Student: The target is an ImmA/IrrE family metallo-endopeptidase from Bacteroidales.

Target sequence: MFTRRTATKIKNGRVSNKNRNIETSNYWNTSQDEIQIDIENPGKGYKHFLKKRDIKQFLEILPNREEIDVMFDAVLLASGDYYTDGWYQNGVIAICAWEKEMRKEYSLGYFKAHKSIFDRLGVKSQVKKDYVICDFTENQIKAYLLLHIFLHELGHHHDRINTKSRRIARGENYAESYAFKYEEIIWNKYFEYFSF

Starting minibinder: GERSPETEERIEQIEETLEQLEEIQDELMDALGELNEKRFNDPELLFAPMSPEAAAVYAELTPVVKRMRVLRAEAFALRQQ

The predicted pose of the binder on its target:
């Protein structure tokens, strides 16, 4: 599979923490007055097309903030990964750095499932036998990362807040449905706010 | 122990308080799940206006979460001493 996967350590609806060296500060062991926006090194072959300013602006256009702001700790512009465009973990939404070449290879299934947003954004695609090559402009990368990837991870967050304590979260299907519905609602406002 | 007795006692107090706050958080989140179940399981209702009852629960949840974060930060700082 050559496509993006949500790297949220959610398997079958359960959230898991990453095992990391805990000697350093993190979002769960430091005091914070507001949602933090941090940047990791993008890694070799990757670049952060999104900036902190873009995240701040995007958060300003989201409706129903009281449903999401609770337990929402941080947005992380995370290191790039070939298989993962974003992830969610316990109040942290991460958006991964994008390939410098601005090109993605998707499975036929992933492309088909996301064709509507790719077409609407005007993403150039080349359908091959077993995969699809998509070439993005910088503005298309930003829009896709915010209007789909970010909203997908926000869907996991929303799912977490609204899942009873002994229940398993709804999972990936919920997060995708949340993203597609949410982007429909804010599409025009996004392009008015981010228009150049 | 080798760590100050006052520091050990404060950490234990924080951990006990956090356990109590986590139970309150779980109860409030369970209430949200109940109040929003129909809305969040129907795509047509997903972004409908929040009920006053749900809004009240979110408002009650916010200070609990903020207090827990302050306590976690304090405990982390004490463990670094």
């Amino acid at each position: 599979m050559f496509t993006r996967r949500t790297a949220t350590k959610i398997k079958n609806g359960r959230v898991s923490n990453k095992n990391r060296n805990i000697e350093t500060s993190n979002y769960w062991n430091t005091s914070q007055d507001e949602i933090q926006i941090d940047i990791e090194n993008p890694g070799k072959g990757y670049k952060h097309f999104l900036k902190k300013r873009d995240i701040k602006q995007f958060l300003e256009i989201l409706p129903n903030r009281e449903e999401i702001d609770v337990m929402f700790d941080a947005v992380l512009l995370a290191s790039g990964d070939y298989y993962t465009d974003g992830w969610y973990q316990n109040g942290v939404i991460a958006i991964c750095a994008w390939e410098k070449e601005m090109r993605k290879e998707y499975s036929l299934g992933y492309f088909k499932a996301h064709k509507s947003i790719f077409d609407r954004l005007g993403v150039k695609s080349q359908v091959k036998k077993d995969y699809v090559i998509c070439d993005f402009t910088e503005n298309q990368i930003k829009a896709y990362l915010l209007l789909h990837i970010f909203l997908h991870e926000l869907g996991h967050h929303h799912d977490r807040i609204n899942t009873k304590s002994r229940r398993i979260a709804r999972g990936e299907n919920y997060a995708e449905s949340y993203a597609f519905k949410y982007e429909e609602i804010i599409w025009n406002k996004y392009f008015e706010y981010f228009s150049f | 122990g080798e760590r100050s007795p006052e520091t050990e006692e404060r950490i234990e107090q924080i951990e006990e308080t956090l356990e109590q706050l986590e139970e309150i958080q779980d109860e409030l989140m369970d209430a949200l799940g109940e109040l929003n179940e129909k809305r969040f399981n129907d795509p047509e209702l997903l972004f409908a206006p929040m009920s006053p009852e749900a809004a009240a629960v979110y408002a009650e949840l916010t200070p609990v979460v903020k207090r827990m974060r302050v306590l976690r930060a304090e405990a982390f700082a004490l463990r670094q001493q």

All the structures and binding effects we discuss are computed predictions, not measurements.

In the first step, is the M29->Q variant going to bind the target worse?

Tutor: No, it is predicted to bind better. M29, in the binder's first helix, rests against the target's M71 and I161. Glutamine keeps the M71 contact and hydrogen bonds to the target backbone at R160 and I161. The gain probably comes from its amide pairing with backbone groups that methionine cannot satisfy. This variant becomes the current lead.

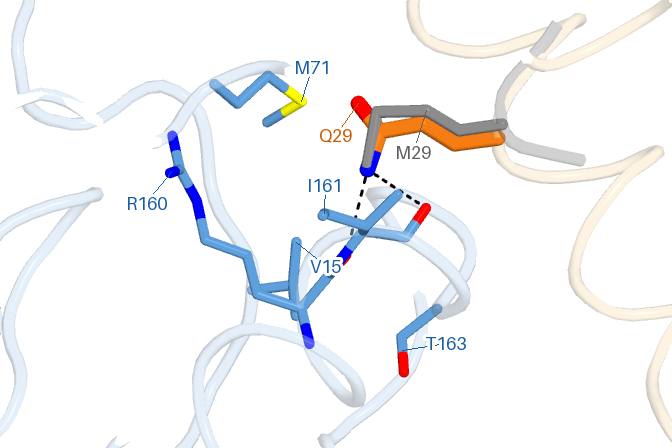
M29->Q near target M71, R160 and I161, with the old side chain gray, the new one orange and target residues blue. Throughout, dashed lines are the polar contacts of just the one model drawn; the text follows the consensus of the predictions, so the two can differ.

Student: If D30->I, N36->V and R39->T were the only differences from the current lead, would binding remain the same?

Tutor: No, it is expected to decrease, so the lead stays. In the first helix, I30 still touches target K164, but V36 cannot keep the hydrogen bond to target N162, and T39 loses the salt bridge to target E67. Binder E34 also loses its bridge to K164. The missing polar links are a plausible cause, though no single mutation can be blamed.

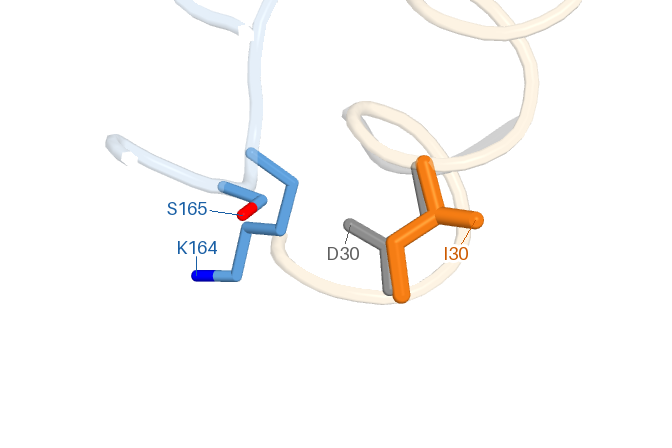
D30->I beside target K164 and S165.

Student: Do R39->E, R72->M and F76->G bring about stronger binding than the current lead's?

Tutor: No, predicted binding weakens greatly, and they are dropped. The variant cannot be placed reliably on the target, so only the old contacts offer clues. Binder R39 pairs with target E67, which glutamate could repel. In the second helix, R72 only grazes the target, while F76 lies against target E23, T24, S25 and N29. Glycine removes that ring and may also loosen the helix.

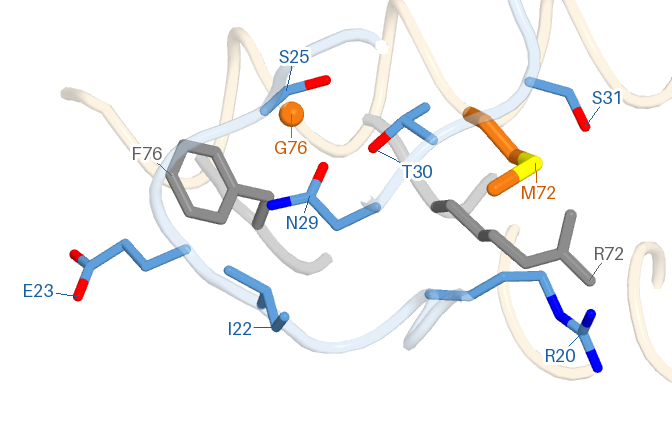
F76->G and R72->M near target E23, S25 and N29.

Student: Tell me what F40->L, V65->E and R69->Y do to affinity for the target.

Tutor: They lower predicted affinity, so the lead is unchanged. L40, in the first helix, touches the same target residues as phenylalanine. In the second, E65 adds a hydrogen bond to the backbone of target M71, while Y69 trades the salt bridge with target D73 for contact with target S31, Q32 and D33. Losing that bridge, or putting a charge beside the nonpolar M71, may be the cost.

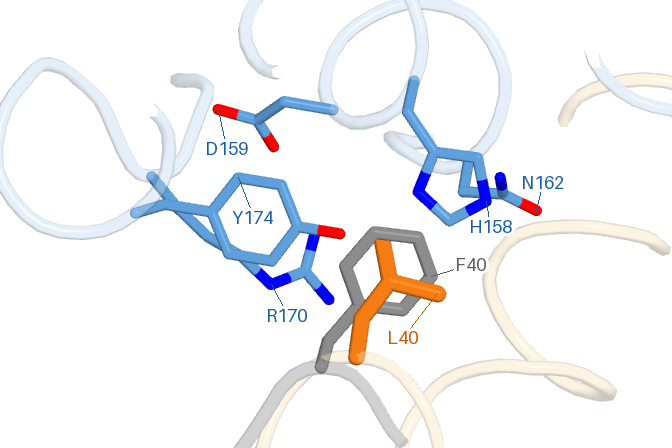
F40->L among target H158, N162, R170 and Y174.

Student: State whether Y58->H with T62->V is favourable or unfavourable for binding.

Tutor: Favourable, by prediction, and both join the current lead. They sit in the second helix. H58 gives up tyrosine's hydrogen bond to target N162 for one to the backbone of target E67, still touching E67 and V70. T62 hardly reaches target V70, whereas the similarly sized but nonpolar valine settles against it. Either mutation, or both, could account for the gain.

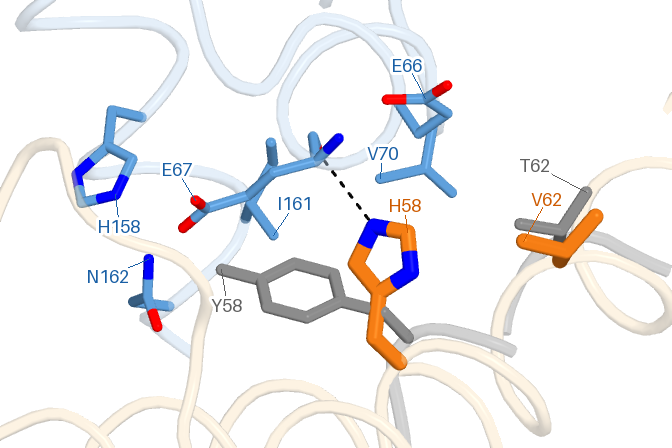
Y58->H and T62->V near target E67, V70 and N162.

Student: Rate E34->K, F40->L and P63->A together as a modification to the binder.

Tutor: Most likely beneficial for predicted binding, and all three enter the current lead. The contacts do not explain why. Positions 34 and 63, in the first and second helices, have no lasting target contact before or after. L40 keeps target N162, R170 and Y174 but loses H158. F40->L now appears in both a losing and a winning set, so its own effect is unknown.

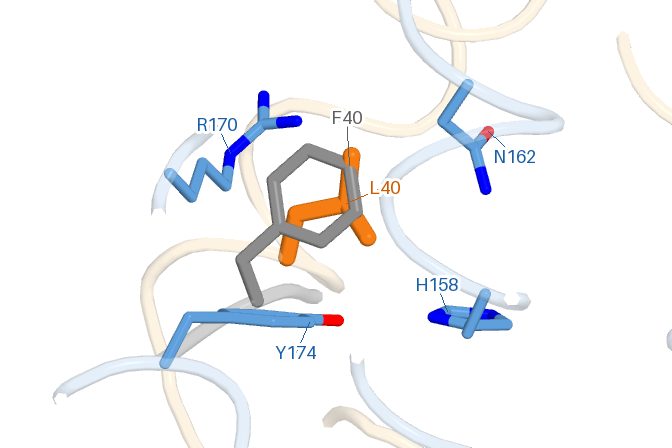
F40->L with target H158, N162, R170 and Y174.

Student: Is the E22->R variant going to bind the target worse?

Tutor: No, about equally in the prediction, and it is not kept. E22, in the first helix, touches target K18, while arginine finds no stable partner. Since even reversing the charge makes little difference, that contact probably contributes little.

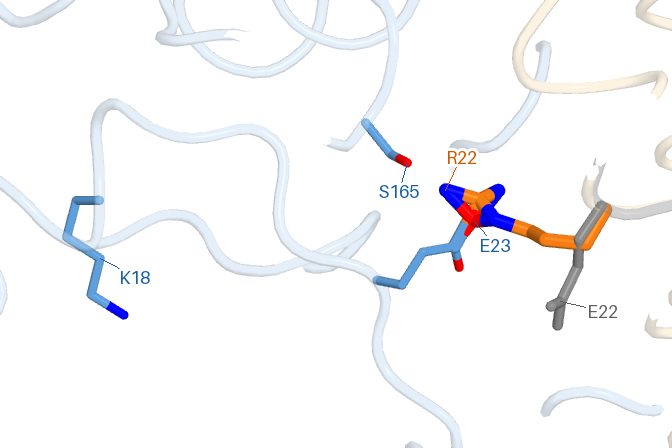
E22->R near target K18, E23 and S165.

Student: If R72->T were the only difference from the current lead, would binding remain the same?

Tutor: Yes, it is expected to stay about the same, so R72 remains. This second-helix arginine skims target N17, W28 and N29. Threonine sits against target R20 and N29, and binder E15 gains a salt bridge to R20. Added contacts do not necessarily improve a design.

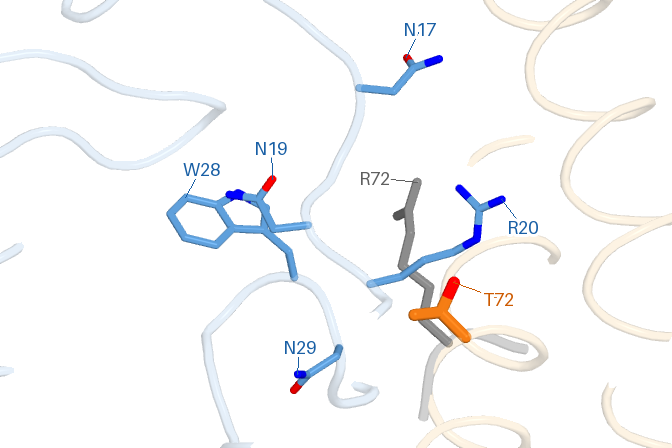
R72->T near target N17, R20, W28 and N29.

Student: Does Q25->S bring about stronger binding than the current lead's?

Tutor: No, modelled binding roughly matches the lead, which keeps Q25. In the first helix, glutamine touches target N17, while the shorter serine only brushes target M71. The longer reach seems dispensable here.

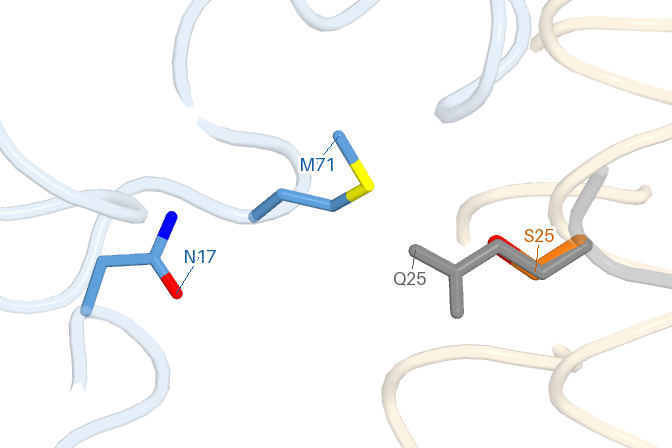
Q25->S near target N17 and M71.

Student: Tell me what L32->A, R39->I and E44->F do to affinity.

Tutor: They sharply lower predicted affinity and are discarded. I39 loses the salt bridge to target E67, and F44, in the binder's loop, loses the one to target K181. Position 32 only grazes target I161 and N162 either way, though alanine might weaken the binder's own core. Removing two charge pairs is a likely cause, but this step cannot separate the effects.

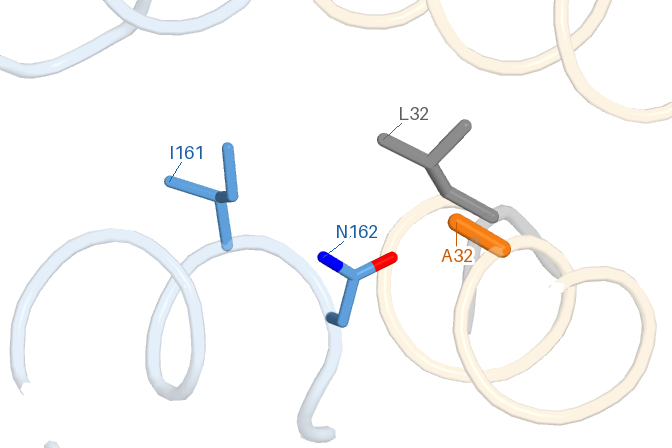
L32->A beside target I161 and N162.

Student: State whether F47->A with H58->F is favourable or unfavourable for binding.

Tutor: Neither; the prediction looks neutral, and the lead stands. In the loop, A47 loses target I185 but keeps Y182, and its backbone hydrogen bonds to target N64. F58 loses the hydrogen bond to the backbone of target E67 while lying against E66, E67 and V70. The trades may balance, or each may matter little.

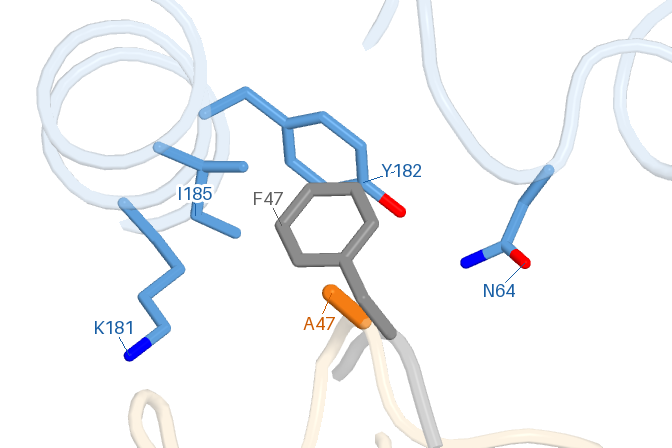
F47->A near target N64, Y182 and I185.

Student: Rate L46->I with R69->K as a modification to the binder.

Tutor: Most likely neutral for computed binding, so neither is adopted. Isoleucine in the loop touches target Y178 as leucine does, and lysine in the second helix preserves the salt bridge to target D73. Both retain the original chemistry, which probably explains the tolerance.

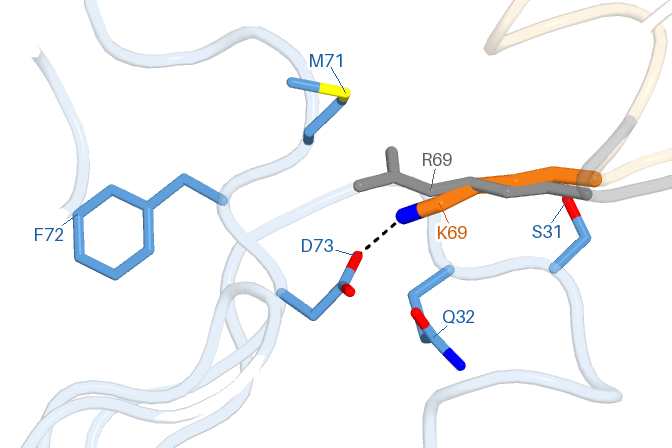
R69->K near target S31, Q32 and D73.

Student: Is the variant with D26->E and P43->D going to bind the target worse?

Tutor: No, it is predicted to bind about equally, and the lead is unchanged. In the first helix, E26 stays against target K164 and S165, exchanging a hydrogen bond to target N17 for another to S165. In the loop, D43 has only faint contact with target K181, where proline rests against it. These shifts appear to matter little overall.

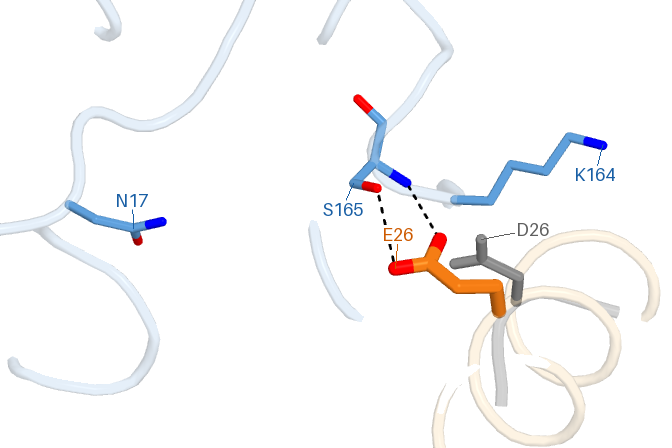
D26->E beside target N17, K164 and S165.

Student: If Q25->H and L32->D were the only differences from the current lead, would binding remain the same?

Tutor: No, predicted binding falls steeply, and both are rejected. No trustworthy bound arrangement emerges, so the new contacts are unknown. In the lead, Q25 touches target N17, and L32 scarcely meets target I161 and N162. Position 25 tolerates serine, which casts suspicion on D32: a charge replacing leucine could disturb the packing of the first helix. The histidine could still contribute.

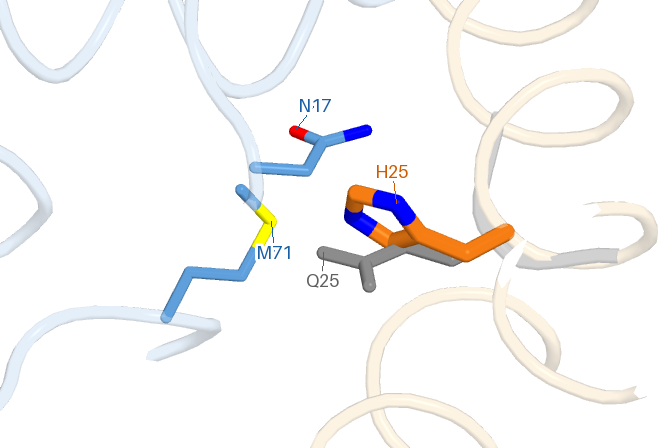
Q25->H near target N17 and M71, with the variant laid onto the earlier design's pose.

Student: Do L40->H and R67->V bring about stronger binding than the current lead's?

Tutor: No, modelled binding weakens, so the lead stays. H40 gains a hydrogen bond to target N162 and keeps Y174, but no longer lies against target R170. This patch may prefer a nonpolar side chain. Binder position 67, in the second helix, has no lasting target contact either way, but valine is a poorer helix former and could also be responsible.

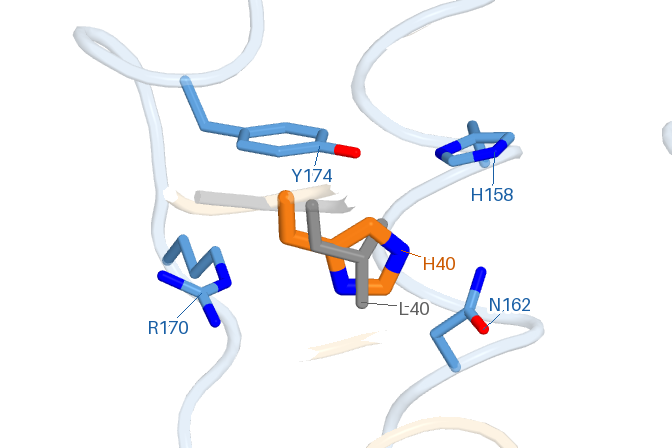
L40->H among target N162, R170 and Y174.

Student: Tell me what F47->A alone does to affinity.

Tutor: It leaves predicted affinity about unchanged, and F47 is retained. Alanine again loses target I185, keeps Y182 and makes a backbone hydrogen bond to N64. The loop seems not to need the ring. This also suggests that H58->F is roughly neutral in the earlier pair, so histidine's hydrogen bond may be dispensable.

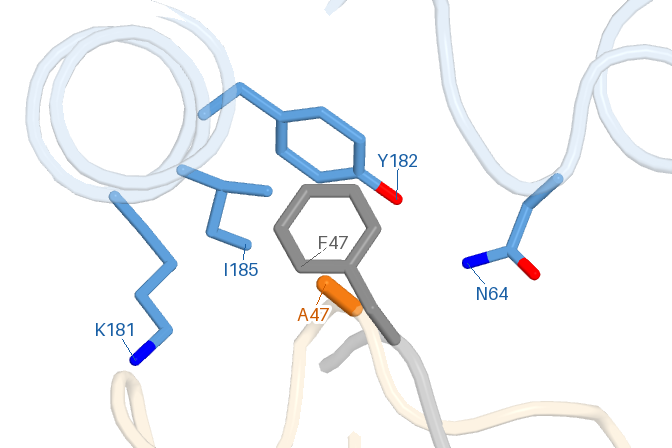
F47->A with target N64, K181, Y182 and I185.

Student: State whether F47->V is favourable or unfavourable for binding.

Tutor: Neither; it is predicted to be neutral and is not carried forward. Valine reaches both Y182 and I185 on the target, and its backbone bonds to target N64. With phenylalanine, valine and alanine faring alike, size appears unimportant at this loop position.

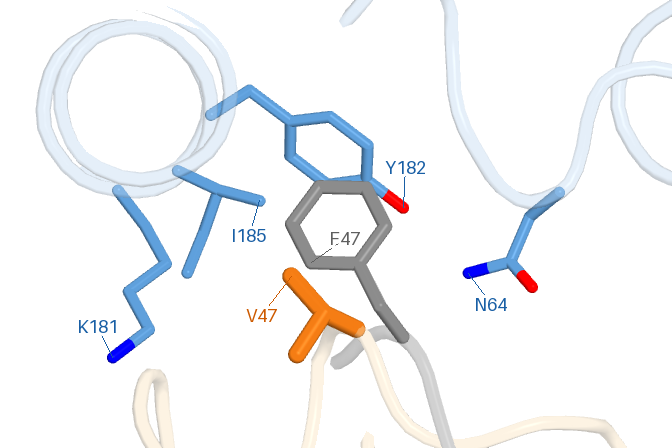
F47->V near target N64, Y182 and I185.

Student: Rate Q29->V, D30->E and L40->Y together as a modification to the binder.

Tutor: Most likely harmful to predicted binding, so the lead holds. All lie in the first helix. V29 touches target I161, N162 and T163 but loses glutamine's hydrogen bonds to target N17 and the backbone of R160 and T163. E30 gains salt bridges to target K164 and R167, and Y40 adds contact with target H158 and D159, yet the set does worse. Losing the amide is a plausible cause that fits the first step, though it is not isolated here.

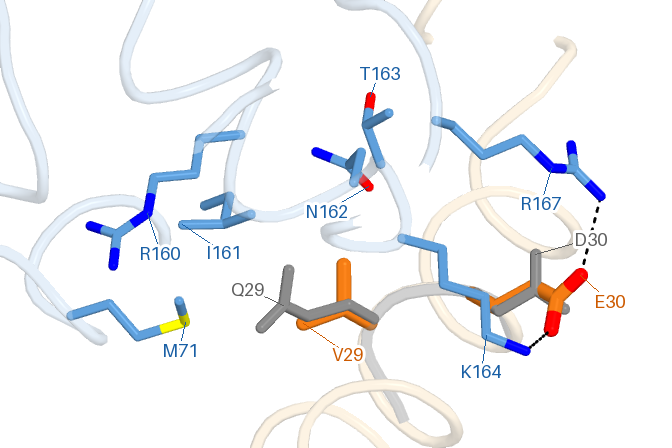
Q29->V and D30->E near target R160, I161, T163, K164 and R167.

Student: Which design is best overall?

Tutor: The current lead, carrying M29->Q, E34->K, F40->L, Y58->H, T62->V and P63->A. It is predicted to bind far better than the start, with a confidently modelled interface.

Final sequence: GERSPETEERIEQIEETLEQLEEIQDELQDALGKLNEKRLNDPELLFAPMSPEAAAVHAELVAVVKRMRVLRAEAFALRQQ

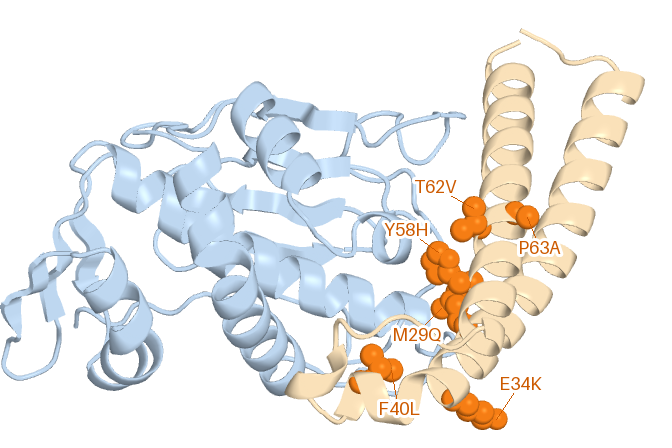
The final complex, with the target pale blue, the binder pale orange and side chains that differ from the start as orange spheres.

Student: What does this target want from a binder?

Tutor: The predictions most clearly favour glutamine at binder position 29, hydrogen bonding to the target backbone around R160. It is the only improvement traced to a single mutation.

They also appear to favour complementary charges: binder R39 against target E67, E44 against target K181, and arginine or lysine at 69 against target D73. Every variant that removes one of these pairs does worse, though always alongside other mutations. The same caveat applies to keeping binder N36, which bonds to target N162.

For packing, the favoured design sets nonpolar L61, V62 and V65 over the target's V70 and M71 patch, H58 against target E67, and L40 against target N162, R170 and Y174. Binder positions 22, 25, 47 and 72 tolerate the single mutations tried.

The predictions argue against breaking the charge pairs or giving up the amide at 29. More tentatively, they argue against shrinking or charging L32 and putting glycine at 76, each of which belongs to a set with a large predicted loss.